# Substitutions in a minibinder against a Campylobacterales baseplate assembly protein

The target is a baseplate assembly protein from Campylobacterales, possibly a single domain of it.

Target sequence: MMKSIYLNSSSNTKFFSASEQESFNRILSTNLGSRVVRPYFGSELYTLIDGNMDDEWRLKFKKFTLEAFYDENHIPWDKRLNPSGVNITKLNATKNEVYTSIDFDKYSVETLMGGF

The binder is a miniprotein of 69 residues with three helices.

Starting sequence: PTIKERIKELAKIIRSIPDEALKNEKYFDELQKERAKVDIGELSSDEEKLAYLEKLAAIFEAIRKKYNQ

Here is the predicted structure of the unmutated complex.
């Protein structure tokens, strides 16, 4: 698969250190299976490219976003980044972009994900 | 069974339940809500990882029973 998704989450600097923001972006923007050494690192979000944004698509989006933060044993890749929930706040089907709120222990982080 | 083997066993259970919930938004939303109540802790040892996964698996299994019975 040569297609990829993109993130815009620079507005999260209030809640994240620079290294946390970098880790967050890497986790969500890396396609699952694309790393030789860590094949379980990354997200399955790329499998949603060119799909219809119906109810099933939205549930998969939430599942794949949440699961990206955990390794093959369901342990966080980065223990600073242990999300408890993923919510779609806005869908822009014309631009194939999703506005997402990701819940952490003490705050929620909003990010734009596109390229779908 | 070793702690690492128990971790792998629990991980399989935890991964399979959200897949089953993909056909029911209420089921999936309840999994997310109840997951949010589980304190992750420090996760600095295999024992701490196991304890976290045991809590998470128990919650997911209870919700699974509710929606698959």

The site on the target comprises a helical face (Leu59, Lys62, Lys63, Leu66, Glu67), a loop region from Tyr70 to Pro83, and the strand residues Ser84 and Gly85. The starting design has little contact with it: binder Arg15 rests against target Glu72.

All structures and changes in binding described here are computed predictions, not measurements. Each variant is made from, and compared with, the best design so far, called the incumbent.

## R15V + F28L

R15V + F28L is predicted to be very harmful. Valine replaces the helix 1 arginine that reaches target Glu72, while leucine replaces a helix 2 phenylalanine with no stable contact. The variant cannot be placed reliably on the target. Losing the arginine's foothold is a plausible cause, but the two effects are not separated.

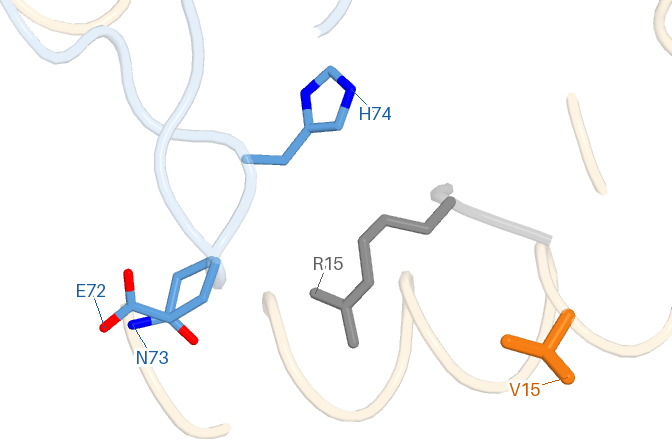
R15V is overlaid on the earlier pose near target Glu72, Asn73 and His74, with the old side chain gray, the new one orange and target residues blue. Here and below, any dashes link polar atoms that lie close in one sampled model; the discussion ignores those that don't recur across predictions.

## Q32I + I40V

This pair is also predicted to be very harmful. Neither binder Gln32 in helix 2 nor Ile40 in the following loop holds a target contact beforehand, and no reliable binding mode emerges afterward. The contacts do not explain the loss.

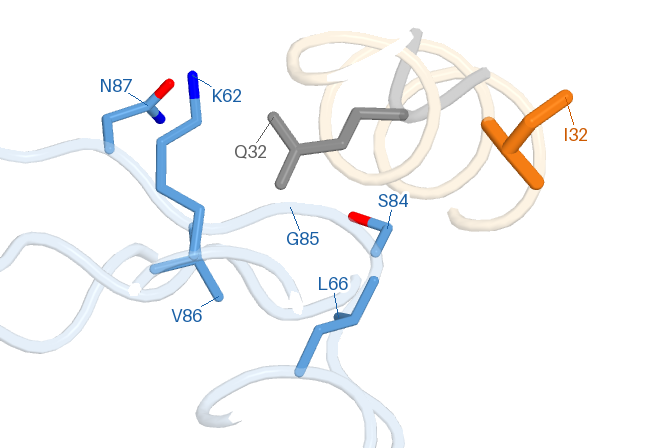
Q32I is overlaid on the earlier pose near target Lys62, Leu66, Ser84 and Gly85.

## Q32V + A36G

Q32V + A36G is predicted to be very helpful and becomes the incumbent. Both helix 2 positions previously lack stable contacts. Binder Val32 now packs against target Leu66, Ser84 and Gly85, and Gly36 grazes target Asn82, Pro83 and Ser84.

The binder shifts, so that its Glu25 forms a salt bridge with target Lys62, its Arg35 hydrogen-bonds to the backbone of target His74, and its Ile40 meets target Lys79. A compact hydrophobic residue with a glycine one turn away may let the helix lie closer to the strand, although neither substitution can be credited alone.

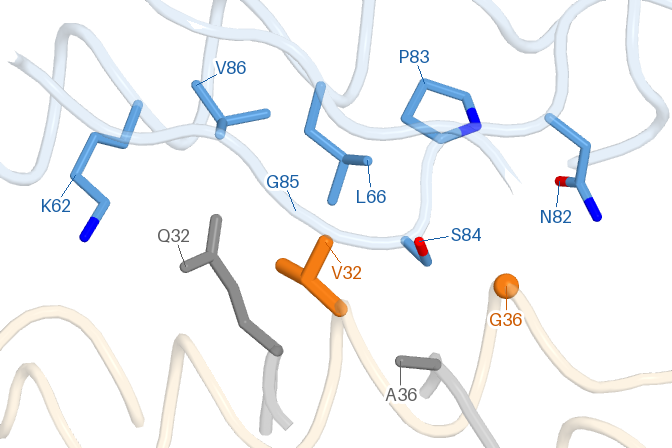
Q32V + A36G is shown with target Lys62, Leu66 and Asn82 through Val86.

## K49R

Although it preserves charge, K49R is predicted to be very harmful. Binder Lys49 in helix 3 lies against target Ile75, whereas Arg49 meets target Tyr46 in a different binding mode. The broad guanidinium group may fit poorly where lysine's slender hydrocarbon stem can pack.

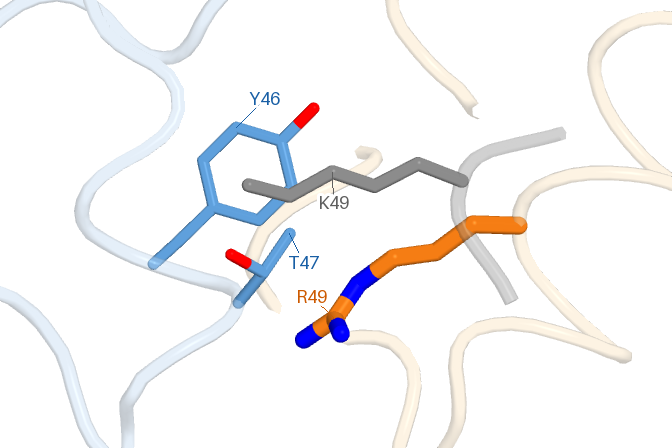
K49R is shown near target Tyr46 and Thr47, with the old binder overlaid on the new pose.

## N24D + R35K

The combination N24D + R35K is predicted to be harmful. In the incumbent, loop residue Asn24 brushes target Leu59, while Arg35 lies against target Tyr70 and bonds to the His74 backbone. The variant docks differently, and neither new residue keeps a contact. Lysine may be unable to reproduce arginine's hydrogen-bond geometry, though the added negative charge at 24 could also contribute.

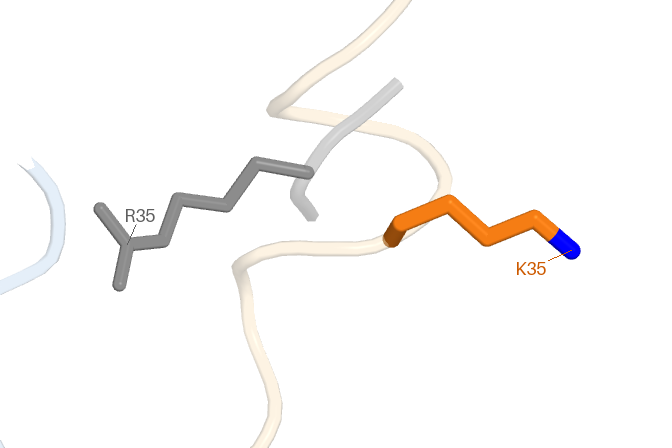
R35K is shown with the old binder overlaid on the new pose and no target residue close enough to draw.

## F28L

On its own, F28L is predicted to be harmful. The incumbent's Phe28 lies across target Lys62, Lys63 and Leu66, but Leu28 has no lasting contact and the pose changes. The aromatic ring probably covers the target leucine and lysine stems better than a smaller, branched side chain can.

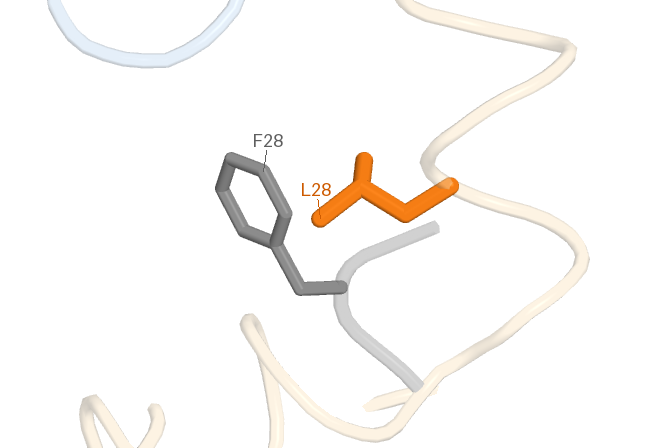
F28L is shown with the old binder overlaid on the new pose and no target residue within drawing range.

## K23W

K23W, in helix 1, is predicted to be harmful. Binder Lys23 only skims target Leu59, and the tryptophan finds no stable partner in the altered pose. So slight an original contact does not readily explain the result.

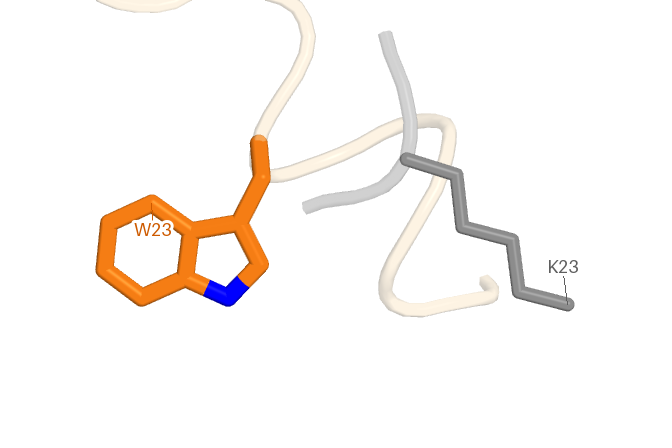
K23W is shown with the old binder overlaid on the new pose and no target residue near enough to appear.

## R35F

R35F is predicted to be very harmful. Binder Arg35 loses its packing on target Tyr70 and its bond to the His74 backbone, and Phe35 instead meets target Val36 in another pose. Phenylalanine's side chain cannot donate that hydrogen bond, which suggests that packing alone is insufficient here.

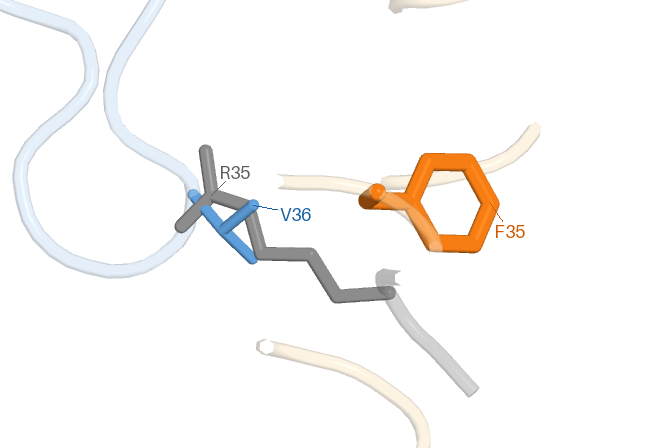
R35F is shown beside target Val36, with the old binder overlaid on the new pose.

## R35F + L53Y

Combining R35F with L53Y is likewise predicted to be very harmful. Besides removing the arginine, it puts a larger, more polar residue in place of helix 3 Leu53, which contacts target His74 and Ile75. No dependable pose results. Since R35F is already very unfavorable alone, the tyrosine's effect is unclear, beyond providing no rescue.

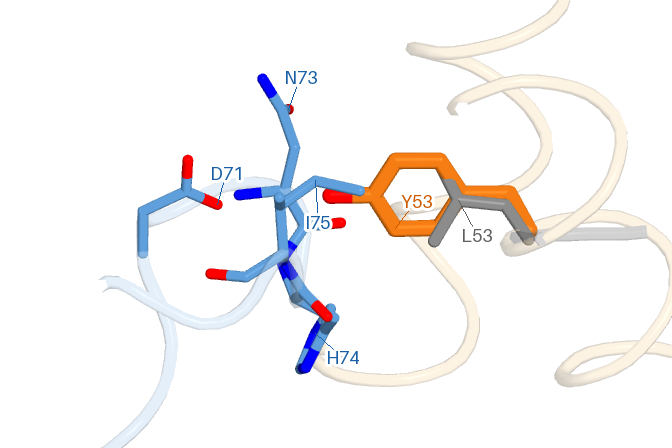
L53Y is overlaid on the earlier pose near target Asp71, Asn73, His74 and Ile75.

## E25L + R35K

Together, E25L and R35K are predicted to be very harmful. Binder Glu25 in helix 2 rests on target Leu59 and pairs with target Lys62, a salt bridge that leucine cannot form. Arg35 is also replaced, and the variant has no reliable placement. Disturbing two polar anchors on the same helix may account for this.

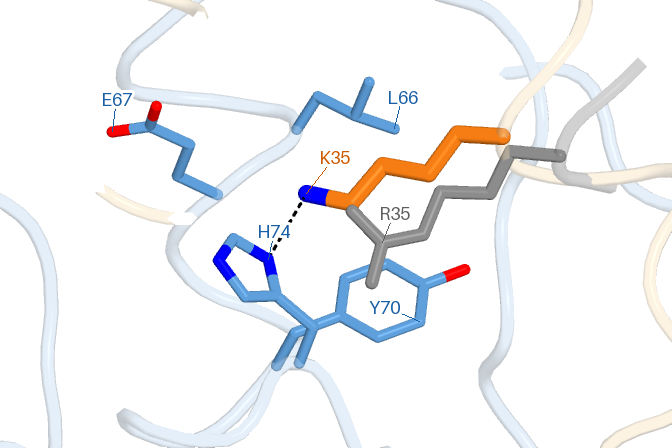
R35K is shown with target Leu66, Glu67, Tyr70 and His74.

## V32I + Y52F

Two conservative substitutions, V32I + Y52F, are predicted to be very harmful. In a changed pose, binder residue 32 leaves target Leu66, Ser84 and Gly85 for Val36. In helix 3, Phe52 loses the packing that Tyr52 has on target Ile75 and Pro76. Isoleucine's extra carbon may crowd a close fit, or the tyrosine hydroxyl may matter.

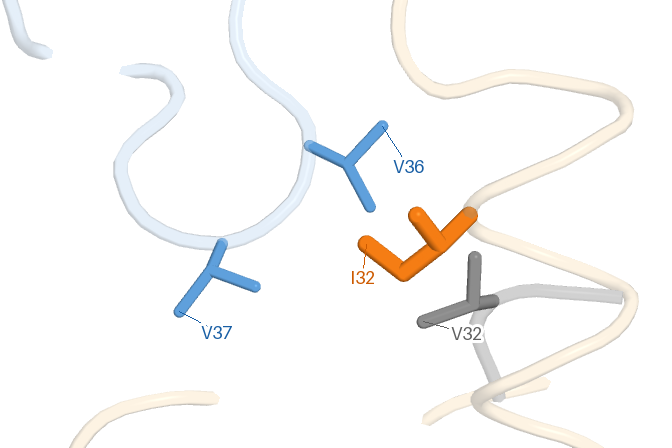
V32I is shown near target Val36 and Val37, with the old binder overlaid on the new pose.

## K8N + F28W

K8N + F28W is predicted to be very harmful. In helix 1, binder residue 8 trades a glancing contact with target Asn73 for packing on Glu72. The binder reorients, with Trp28 on target Val36 and Val37 rather than Lys62, Lys63 and Leu66. The indole may be too large for the original patch, though its effect is not isolated.

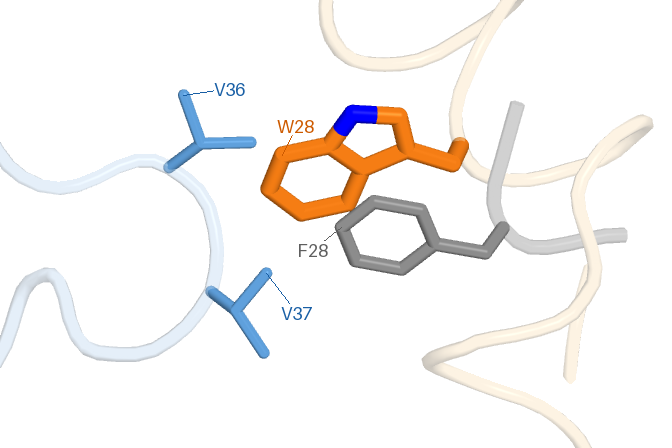
F28W is shown near target Val36 and Val37, with the old binder overlaid on the new pose.

## P18Q

P18Q is predicted to be helpful and is carried forward. Binder Pro18 has no stable target contact, whereas Gln18 hydrogen-bonds to target Glu67. The amide is a suitable donor for a carboxylate, and removing proline may also regularize helix 1. The gain comes despite binder Leu53 losing its contact with target His74.

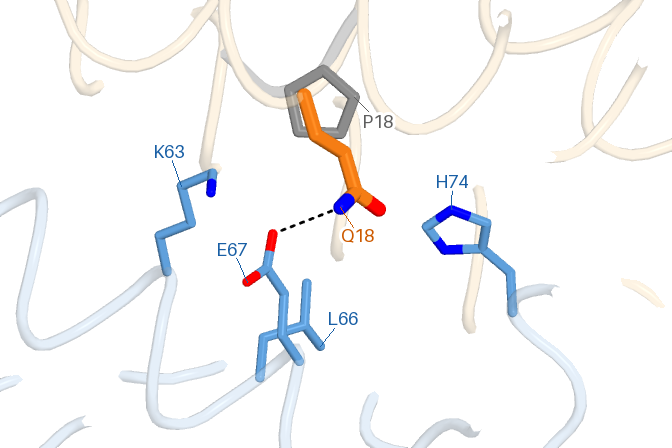
P18Q is shown with target Lys63, Leu66, Glu67 and His74.

## R35Q + I40T

The pair R35Q + I40T is predicted to be helpful and joins the incumbent. Binder Gln35 retains packing on target Tyr70, hydrogen-bonds to His74 in place of arginine's bond to that residue's backbone, and uses its own backbone to bond to target Asn82. Binder loop residue 40 moves from target Lys79 to Asn82.

Elsewhere, binder Arg15 gains packing on target Glu67 and hydrogen bonds to His74 and the Asp71 backbone. Binder Ala11 and Glu42 lose backbone bonds to target His74 and Lys79, respectively, and binder Glu25 loses a salt bridge to target Arg58. The smaller polar side chains may seat the binder better around the target loop, but their separate contributions are unknown.

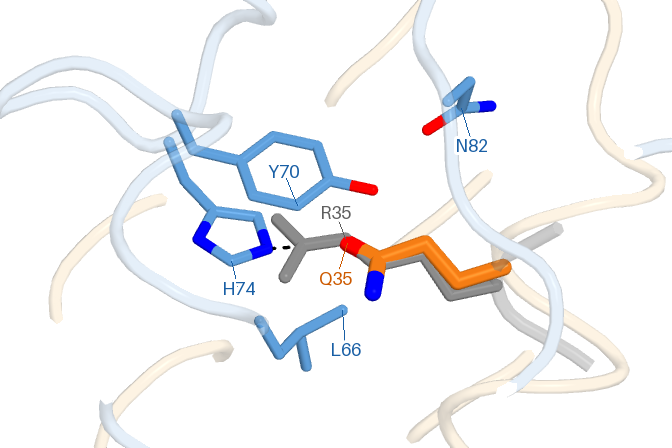
R35Q is shown with target Leu66, Tyr70, His74 and Asn82.

## V32Q + Q35Y

V32Q + Q35Y is predicted to be very harmful. Binder Gln32 touches target Gly85 and bonds to the Val86 backbone, but lacks valine's packing on Leu66 and Ser84. Binder Tyr35 contacts target Leu66, Tyr70 and His74 and still bonds to His74, though not to Asn82.

Despite some new contacts elsewhere, binder Arg15 loses its packing on target Glu67 and its bonds to Asp71 and His74. The larger residues may make their own contacts at the expense of the surrounding fit.

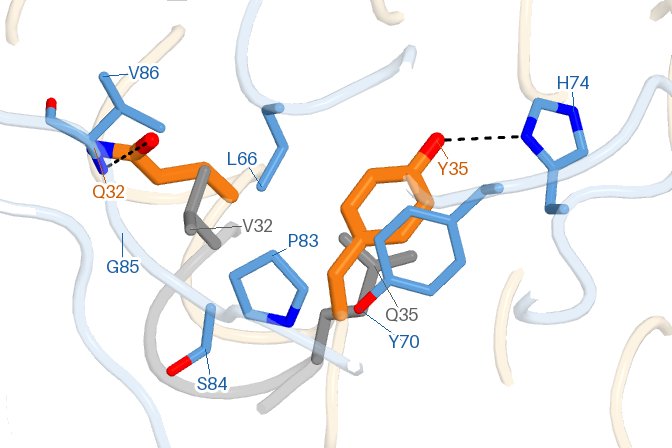
V32Q + Q35Y is shown with target Leu66, Tyr70, His74 and Pro83 through Val86.

## L43G

L43G is predicted to be harmless but brings no clear gain, so the incumbent stays. Binder loop residue Leu43 rests on target Pro76, whereas Gly43 makes a backbone hydrogen bond to target Lys79. Binder Thr40 takes up packing on Pro76, and binder Gly41 bonds to Lys79 as Glu42 loses its salt bridge there. These exchanges appear roughly to cancel.

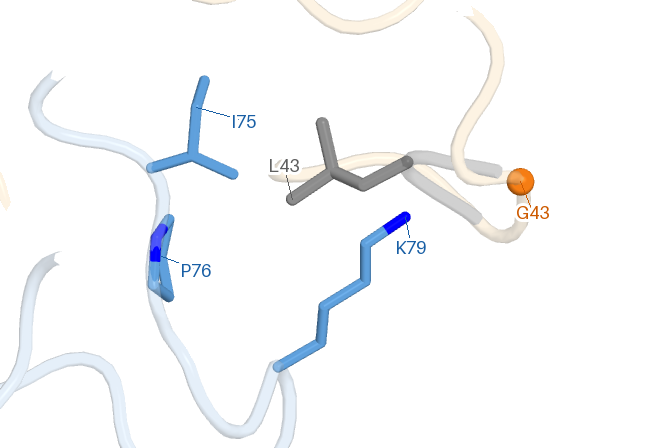
L43G is shown with target Ile75, Pro76 and Lys79.

## F28E + V32H

Introducing F28E + V32H is predicted to be very harmful. Binder Glu28 keeps none of phenylalanine's contacts, despite the target lysines in that patch, and His32 retains only target Leu66. Binder Leu43 gains target Ile75, but Arg15 again loses its hydrogen bonds. The patch seems to need nonpolar coverage more than another complementary charge.

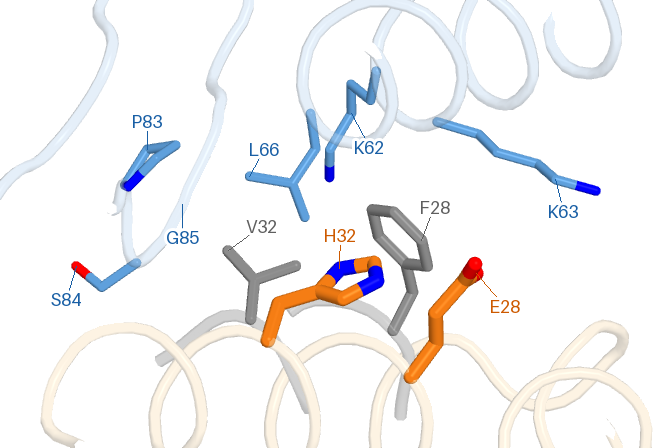
F28E + V32H is shown with target Lys62, Lys63, Leu66 and Pro83 through Gly85.

## Q35H + Y52T

Q35H + Y52T is predicted to be very harmful. Binder His35 packs against and hydrogen-bonds to target Tyr70 and His74, but the bond to Asn82 disappears. Binder Thr52 loses tyrosine's contacts with target Ile75 and Pro76, probably because it is too short. Binder Arg15 also releases target Asp71 and His74. Gains such as the restored salt bridge from binder Glu25 to target Arg58 apparently do not compensate.

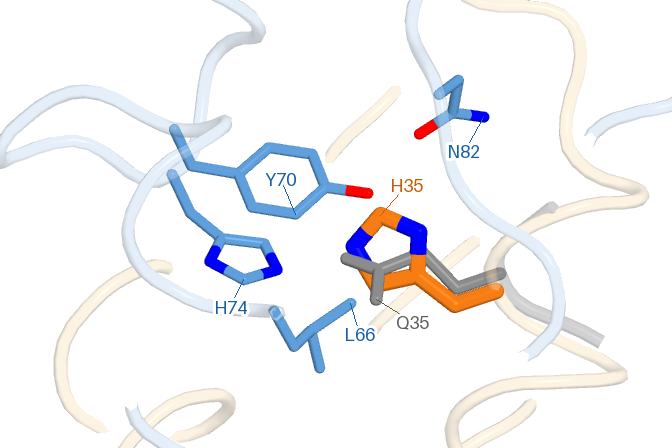
Q35H is shown with target Leu66, Tyr70, His74 and Asn82.

## R15H + D19Y

In helix 1, R15H + D19Y is predicted to be very harmful. Binder His15 only grazes target Lys63, Glu67 and His74, without arginine's hydrogen bonds. Binder Tyr19 removes a possible repulsion between Asp19 and target Glu67, but reduces the salt bridge with target Lys63 to a faint contact.

Binder Gln18, Phe28 and Gln35 also lose their links to target Glu67, Leu66 and Asn82, respectively. The reach and charge of the original pair may therefore help position the wider interface.

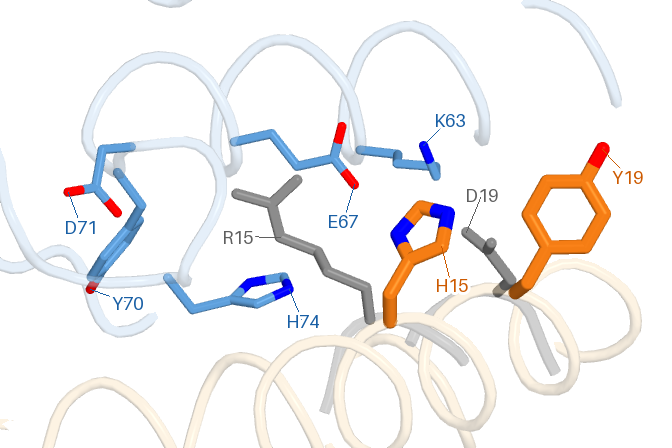
R15H + D19Y is shown with target Lys63, Glu67, Tyr70, Asp71 and His74.

## The resulting design

The best design carries P18Q + Q32V + R35Q + A36G + I40T. It is predicted to bind far better than the starting design, and its interface is modelled with confidence.

Final sequence: PTIKERIKELAKIIRSIQDEALKNEKYFDELVKEQGKVDTGELSSDEEKLAYLEKLAAIFEAIRKKYNQ

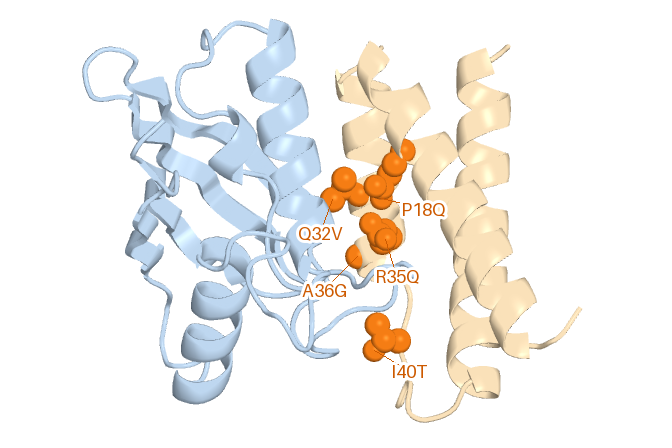
The final complex is shown with the target pale blue, the binder pale orange and the side chains that differ from the start as orange spheres.

## What this target wants from a binder

The predictions favor a closely fitted hydrophobic center on binder helix 2: Phe28 across target Lys62, Lys63 and Leu66, and a compact Val32, accompanied by Gly36, against the target strand. Binder Asp19, Glu25 and Asp29 supply acidic partners for the two lysines.

Around target Glu67 and the Tyr70 to His74 loop, they favor flexible hydrogen-bonding side chains, namely binder Arg15, Gln18 and Gln35, the last introduced together with Thr40 beside target Asn82. On helix 3, Lys49, Tyr52 and Leu53 provide nonpolar surface against target Ile75, while loop position 43 tolerates glycine.

The predictions disfavor leucine at binder position 28, phenylalanine at 35, tryptophan at 23 and arginine at 49. With less certainty, because the evidence comes from paired substitutions, they also argue against residues larger than valine at 32, other rings or lysine at 35, tryptophan or glutamate at 28, and replacing Arg15 or Tyr52.